# Nanobody variants against a BrnT family toxin

Target, a BrnT family toxin from Pseudomonadota: MTSPLLTWDEDKNLSNQRKHGLSFEIAARVFIDPFHLSVQDRIEDGEQRWQTVGQIDGLAVVLVAHTFTEEGPLDEPVEVIRIISARPATRKERKRYEEG

Starting nanobody: EVQLVESGGGVVQPGGSLRLSCAASGFTFGDFDRYWYRQAAGIERELIASIAMMGITYYVDSVKGRFTISRDNSENTMYLQMNSLRAEDTGLYYCAARAGLGPELAPGGKYNYWGQGTLVTVSS

Predicted complex (target, then binder):
């Protein structure tokens, strides 16, 4: 499986647009950036959390907070990314992304 | 010291297969995004495949369906399985690693590492 399923809470998507001007539909494009960078956060509520920095449409660098899980039957598992929040990358995060 | 060492290159007929390996030492490969690049004579190095820290893969269109990137974190190694090879696949193949986001810096304070390359020749 090379293409995980993307999902999110629509109320959080609307809240994120109000706060950051960035929809999850647009932020999800970070995962098609072959140069995206990730780090696994600590587990919260039994869920593994990730932060991913990447470029969308060759222009903006954003940070996406998300989960990464396997769902479905063991012989055909589906990888699922649930987006929690997304925002423009800070200057330090952009520099780290650009140094790769 | 951090090193990436490629192996498995060689001469093969069109339609043949090769499996490249990239062994990492001096760091844990699982904490890095991993890449295969190729460079043909007179052309700039191009990204052909990658596997991210969390396992998301990418392939350039010219190798999709023919090449498979994989990893073995217990052996600190990644692979590129190359099937249905063509003359235009001839070139120097490099592995590369890029440290992920984290509070910890990469070993030696560097974020990017490159191997020396392994030559693949597809002779017609």
């Amino acid at each position: 499986m090379t293409s995980p399923l993307l999902t999110w809470d629509e109320d959080k998507n609307l809240s994120n647009q109000r706060k950051h001007g960035l929809s999850f539909e647009i932020a999800a494009r970070v995962f098609i950036d072959p140069f995206h960078l990730s780090v696994q956060d600590r587990i919260e509520d039994g869920e593994q959390r990730w932060q991913t920095v990447g470029q969308i449409d060759g222009l903006a660098v954003v940070l996406v907070a998300h989960t990464f899980t396997e769902e479905g039957p063991l012989d055909e598992p589906v990888e699922v990314i649930r987006i929690i929040s997304a925002r423009p990358a800070t200057r330090k995060e952009r520099k780290r992304y650009e140094e790769g | 010291e951090v090193q990436l060492v490629e192996s498995g290159g060689g001469v093969v007929q069109p339609g043949g297969s090769l499996r490249l390996s990239c062994a990492a030492s001096g760091f844990t490969f699982g904490d890095f995004d991993r890449y295969w690049y190729r460079q043909a004579a007179g052309i700039e190095r191009e990204l052909i495949a990658s596997i991210a820290m969390m396992g998301i893969t990418y392939y350039v269109d010219s190798v999709k369906g023919r090449f498979t990137i994989s990893r073995d974190n217990s052996e600190n190694t990644m692979y590129l399985q190359m099937n249905s090879l063509r003359a235009e696949d001839t070139g120097l193949y490099y592995c590369a690693a890029r440290a992920g986001l984290g509070p910890e810096l990469a070993p030696g304070g560097k974020y990017n590492y490159w191997g020396q390359g392994t030559l693949v020749t597809v002779s017609s």

## The site

The nanobody's CDR1 loop and framework met target Pro34 and Phe35. CDR2 placed Met54 among target Phe31, Trp50, His66 and Phe68, while CDR3 lay along the target's Leu37 to Val39 strand and reached its C-terminal Arg96 to Gly100.

All structures were computed, and every binding outcome was inferred from them without measurement. Each step changed the working design, the best nanobody so far. Numbering is sequential along each chain, and residues belong to the nanobody unless marked as the target's.

## The CDR loops on the target's hydrophobic face

Step 1 changed tyrosine 35 to glutamine and isoleucine 56 to histidine, and the predicted outcome was a large loss of binding. Tyr35 had rested on target Phe35, and Ile56 on target Pro4 and His36. The variant could not be placed reliably, perhaps because polar replacements suited these surfaces poorly.

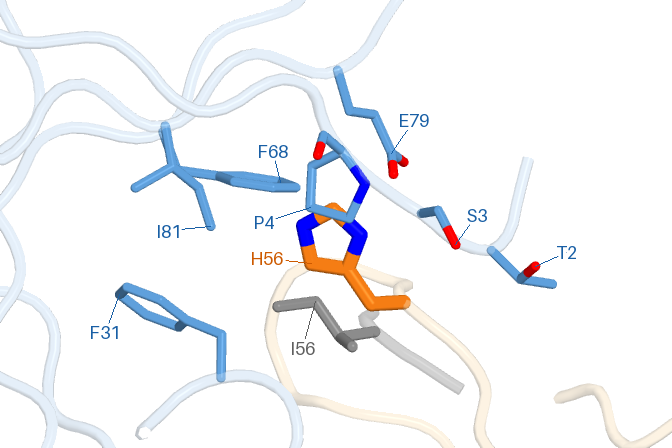
Isoleucine 56 (gray) to histidine (orange), overlaid on the earlier pose, with target residues including Pro4 and Phe31 in blue. These views use one predicted model apiece and draw its polar contacts as dashes; the text counts only contacts that most of the models share.

Next to the working design, the step 2 variant, leucine 101 to glutamine with glycine 102 to asparagine, was predicted to bind far worse. Leu101 had nestled among target Leu37, Val39 and Val53, pairing backbones with target Ser38, while Gly102 grazed target Val39. No dependable complex emerged; burying an amide in that greasy patch was probably costly.

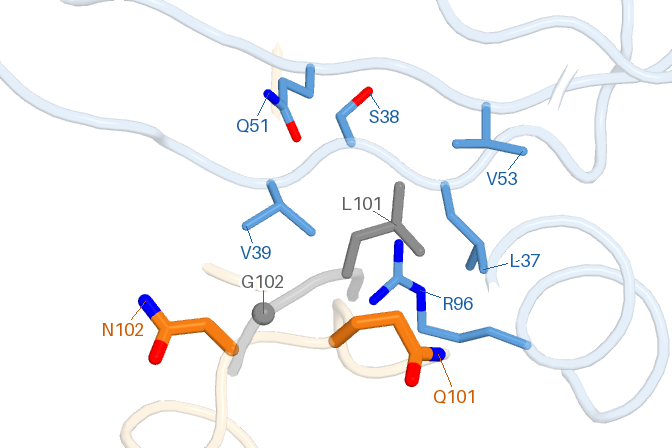
Leucine 101 to glutamine and glycine 102 to asparagine, near target Leu37, Val39 and Val53.

When step 3 changed methionine 53 to tyrosine and tyrosine 111 to glutamine, the modelled complex was weaker. Met53 had lain against target Ser38, and Tyr111 against target Arg96 and Glu99. The new contacts were uncertain, and either change could have been responsible.

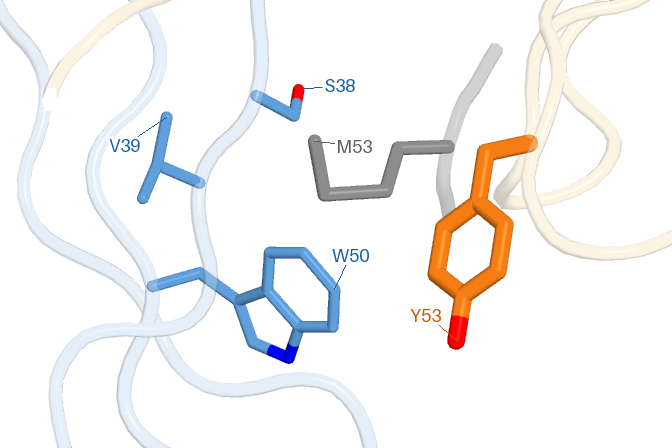
Methionine 53 to tyrosine, near target Ser38, Val39 and Trp50.

For step 4, methionine 53 to asparagine and tyrosine 111 to arginine, the computed verdict was severe impairment. The geometry was unresolved, but an arginine beside target Arg96 may have replaced ring packing with charge repulsion.

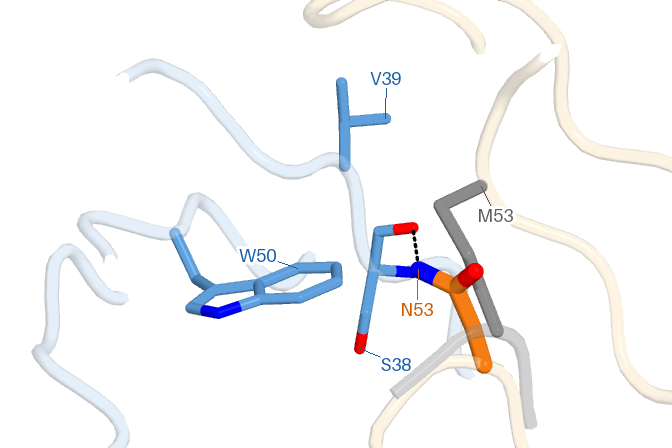
Methionine 53 to asparagine, near target Ser38, Val39 and Trp50.

The predicted outcome of step 5, tyrosine 35 to phenylalanine and methionine 54 to tryptophan, was a loss of binding. Flexible Met54 had fitted the target's aromatic cluster, where a rigid indole may have been too bulky, although no trustworthy structure showed this.

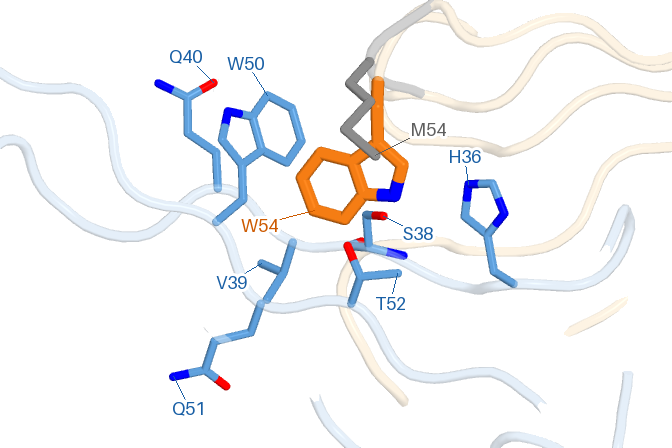
Methionine 54 to tryptophan, overlaid on the earlier pose, near target Ser38 and Trp50.

The step 6 variant, aspartate 33 to glutamate with alanine 99 to tyrosine, was expected to bind far worse than the working design. Asp33 had brushed target His36 and Leu37, and the Ala99 backbone had hydrogen-bonded to target Arg96. Larger side chains possibly crowded this region, but their placement was unclear.

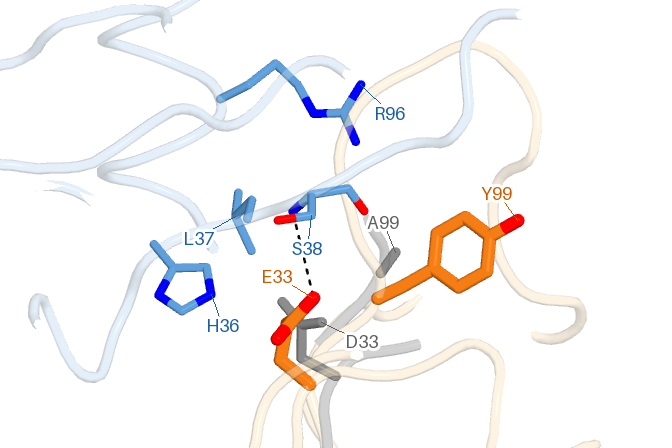
Aspartate 33 to glutamate and alanine 99 to tyrosine, near target His36 and Arg96.

When step 7 changed arginine 98 to proline and tyrosine 111 to phenylalanine, the modelled complex was much weaker. Arg98 had hydrogen-bonded to the backbone of target Phe35 and Tyr97. Proline cannot donate such bonds and restricts the loop, which may explain why no settled arrangement appeared. The starting nanobody remained the working design.

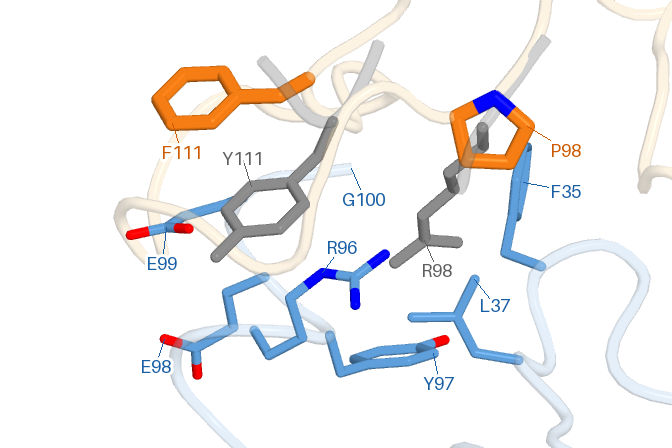
Arginine 98 to proline and tyrosine 111 to phenylalanine, overlaid on the earlier pose, near target Phe35, Arg96 and Tyr97.

## Around target His36 and the C-terminus

For step 8, arginine 34 to leucine and alanine 52 to serine, the computed verdict was improvement. Position 34 made no lasting target contact in either form, but Ser52 pressed against target His36, which Ala52 had only grazed. Thr57 also gained a hydrogen bond to the backbone of target Met1, and Tyr111 reached target Gly100. A closer fit at serine or an indirect effect of leucine could have helped. Both changes entered the working design.

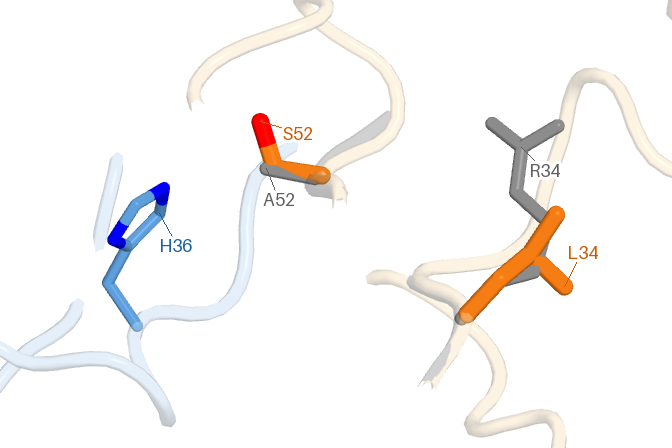
Alanine 52 to serine and arginine 34 to leucine, with target His36.

The predicted outcome of step 9, arginine 98 to serine and leucine 101 to methionine, was a large loss of binding. The variant had no well-defined placement. Serine was probably too short to reproduce arginine's bonds to the target backbone, and methionine may have fitted leucine's hydrophobic patch less snugly.

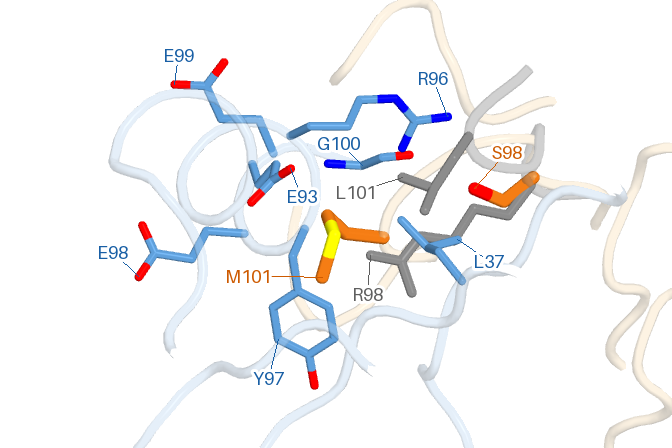
Leucine 101 to methionine and arginine 98 to serine, overlaid on the earlier pose, near target Leu37 and Tyr97.

Against the working design, the step 10 variant, isoleucine 56 to glutamine with leucine 101 to histidine, was predicted to bind far worse. No reliable complex formed in the model, plausibly because the nonpolar partners of target Pro4 and Val53 had both turned polar.

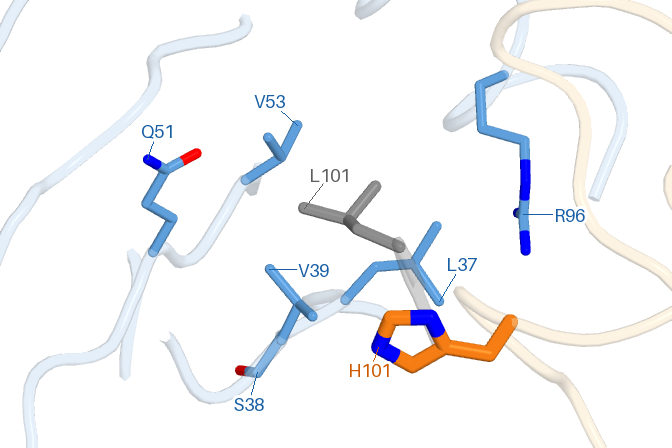
Leucine 101 to histidine, overlaid on the earlier pose, near target Leu37, Val39 and Val53.

When step 11 changed tyrosine 111 to aspartate and asparagine 112 to leucine, the modelled complex was much weaker. Tyr111 had leaned on target Arg96 and Gly100, and Asn112 had hydrogen-bonded to the backbone of target Glu99. The new contacts were undetermined, but a negative charge near that arginine apparently did not compensate.

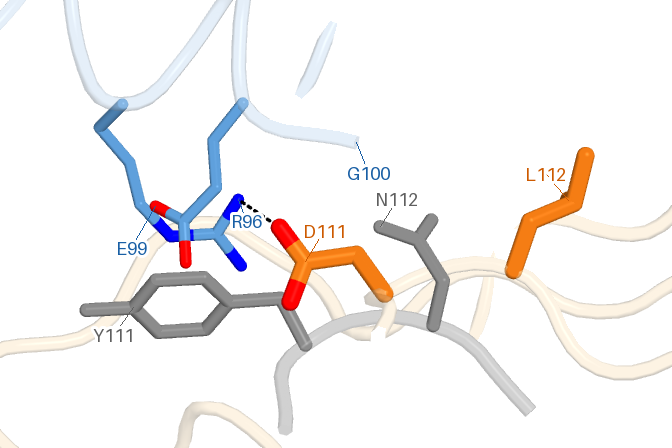
Tyrosine 111 to aspartate and asparagine 112 to leucine, near target Arg96, Glu99 and Gly100.

For step 12, tyrosine 35 to leucine and arginine 98 to leucine, the computed verdict was severe impairment. The ring against target Phe35 and arginine's hydrogen-bond donors were both gone, and no convincing arrangement remained. Hydrophobicity alone seemed insufficient for this pair.

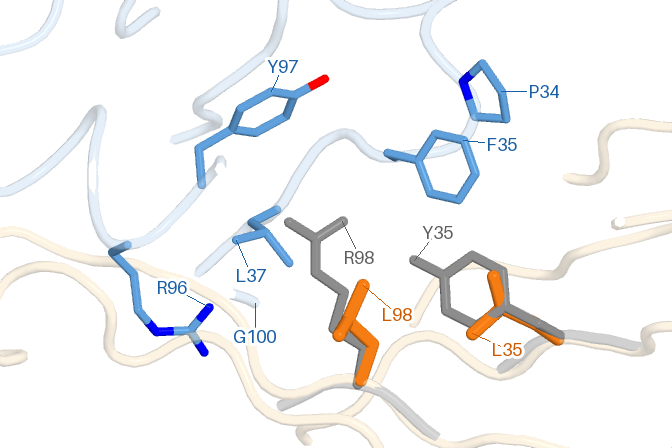
Arginine 98 and tyrosine 35 to leucine, overlaid on the earlier pose, near target Phe35 and Tyr97.

The predicted outcome of step 13, tyrosine 35 to phenylalanine and serine 52 to arginine, was a loss of binding. Arg52 still lay against target His36 and added hydrogen bonds to the backbone of target Pro34 and His36. However, the nanobody's new phenylalanine only skimmed target Pro34, and Leu47, Met54 and Ile56 lost contact with target Phe35, Phe31 and His36, respectively. Lost packing probably outweighed the new bonds, and the step 8 design stayed.

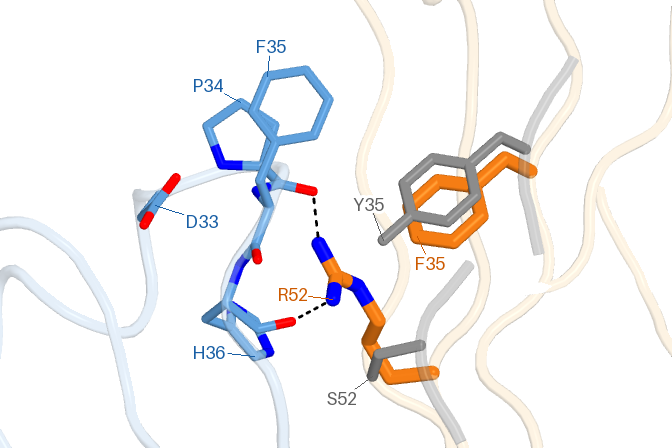
Serine 52 to arginine and tyrosine 35 to phenylalanine, near target Pro34, Phe35 and His36.

## CDR1 and the rim of the site

Next to the working design, the step 14 variant, aspartate 33 to asparagine with glycine 102 to phenylalanine, was predicted to bind far better. Both old residues had made only glancing contact. Asn33 hydrogen-bonded to the backbone of target His36, perhaps because an amide can donate where a carboxylate cannot, and Phe102 lay against target Lys92, Glu93 and Arg96. Tyr35 gained a bond to the backbone of target Pro34, while Thr57 lost its bond to target Met1. Both changes were kept.

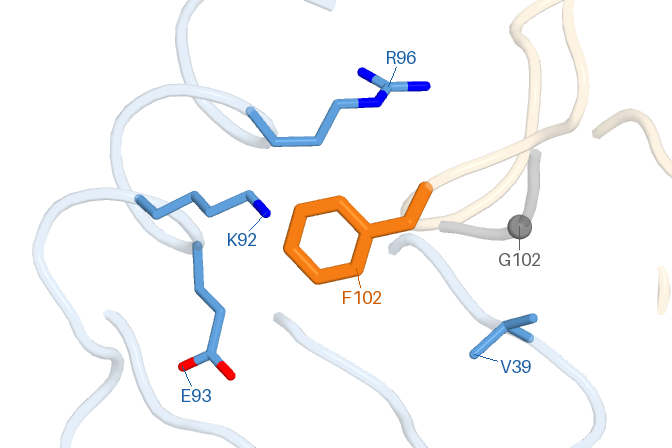
Glycine 102 to phenylalanine, near target Lys92, Glu93 and Arg96.

When step 15 changed isoleucine 56 to asparagine and tyrosine 111 to glutamine, the modelled complex was much weaker. Ile56 had covered target Pro4, Phe31 and His36, and Tyr111 target Arg96. The amides presumably could not replace that packing, though their positions were uncertain.

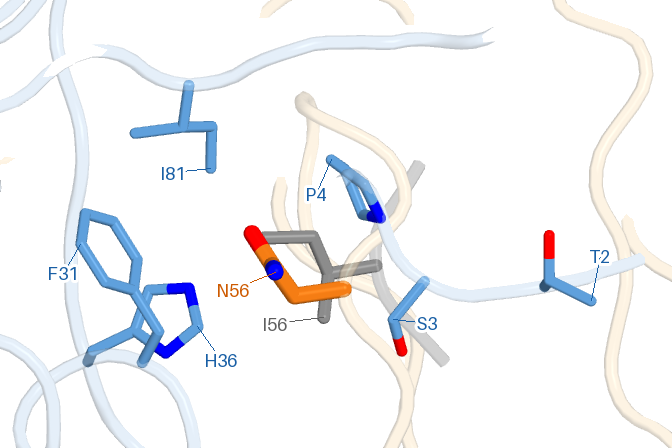
Isoleucine 56 to asparagine, near target Pro4, Phe31 and His36.

For step 16, threonine 57 to tyrosine and proline 103 to glutamate, the computed verdict was impairment. Position 57 traded target Thr2 for target Met1, and position 103 lost a faint contact with target Arg96. These small shifts did not explain the result, and the step 14 design stayed.

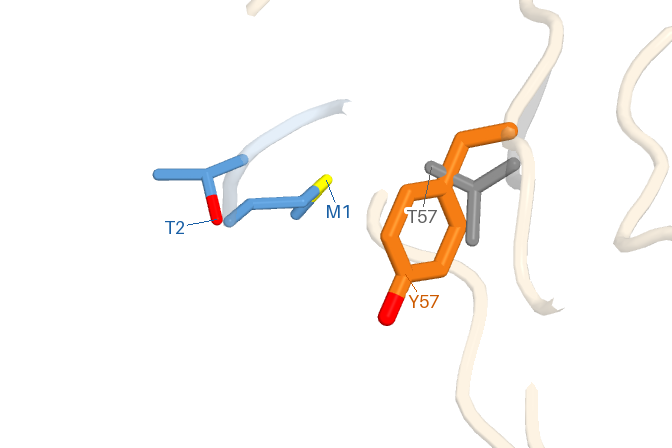
Threonine 57 to tyrosine, near target Met1 and Thr2.

The predicted outcome of step 17, glycine 30 to serine and phenylalanine 102 to glycine, was a gain in binding. Position 30 had no persistent target contact before or after, and Gly102 gave up the ring's packing to graze target Val39. The contacts did not account for the gain, but it suggested that Asn33 had mattered more than Phe102 in step 14. Ser30 and Gly102 were kept.

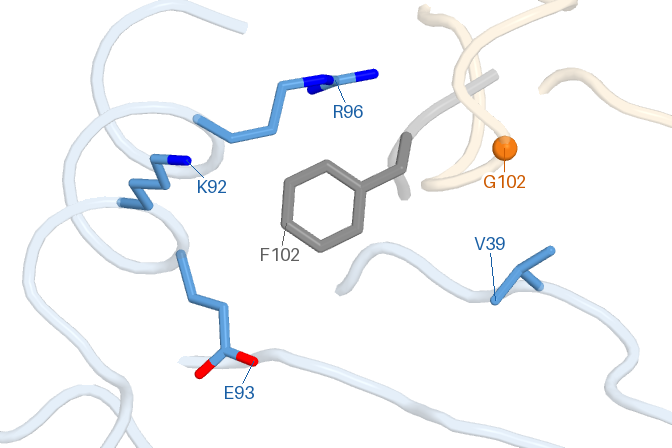
Phenylalanine 102 to glycine, near target Val39, Lys92, Glu93 and Arg96.

## The whole interface

The best design came from step 17: EVQLVESGGGVVQPGGSLRLSCAASGFTFSDFNLYWYRQAAGIERELIASISMMGITYYVDSVKGRFTISRDNSENTMYLQMNSLRAEDTGLYYCAARAGLGPELAPGGKYNYWGQGTLVTVSS

It differed from the start at Ser30, Asn33, Leu34 and Ser52, and was predicted to bind far better, in a confidently modelled complex.

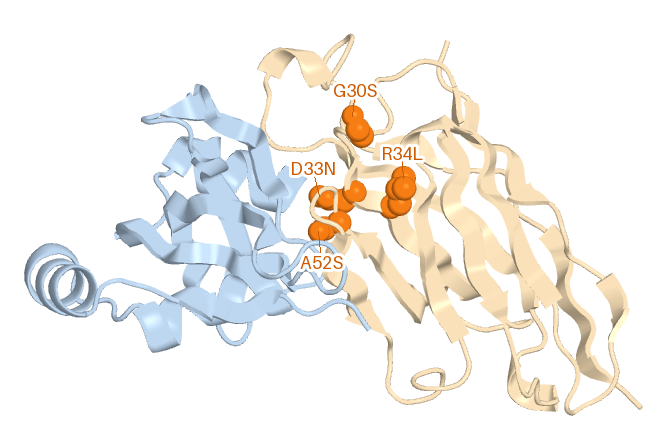
The final complex, with the target pale blue, the nanobody pale orange and changed side chains as orange spheres.

Because changes came in pairs, preferences at single positions remained inferences. The predictions favored hydrophobic anchors: flexible Met54 in the target's aromatic cluster, branched Ile56 by target Pro4, and Leu101 on target Leu37, Val39 and Val53. They also favored Tyr35 against target Phe35, Tyr111 against target Arg96, and Arg98 bonding to the target's C-terminal backbone. Target His36 appeared best served by compact, neutral hydrogen-bonding partners, Asn33 and Ser52.

The predictions disfavored variants with polar residues at 56 or 101, replacements for Tyr35, Met53, Arg98 or Tyr111, or much bulkier side chains at 52, 54 or 99.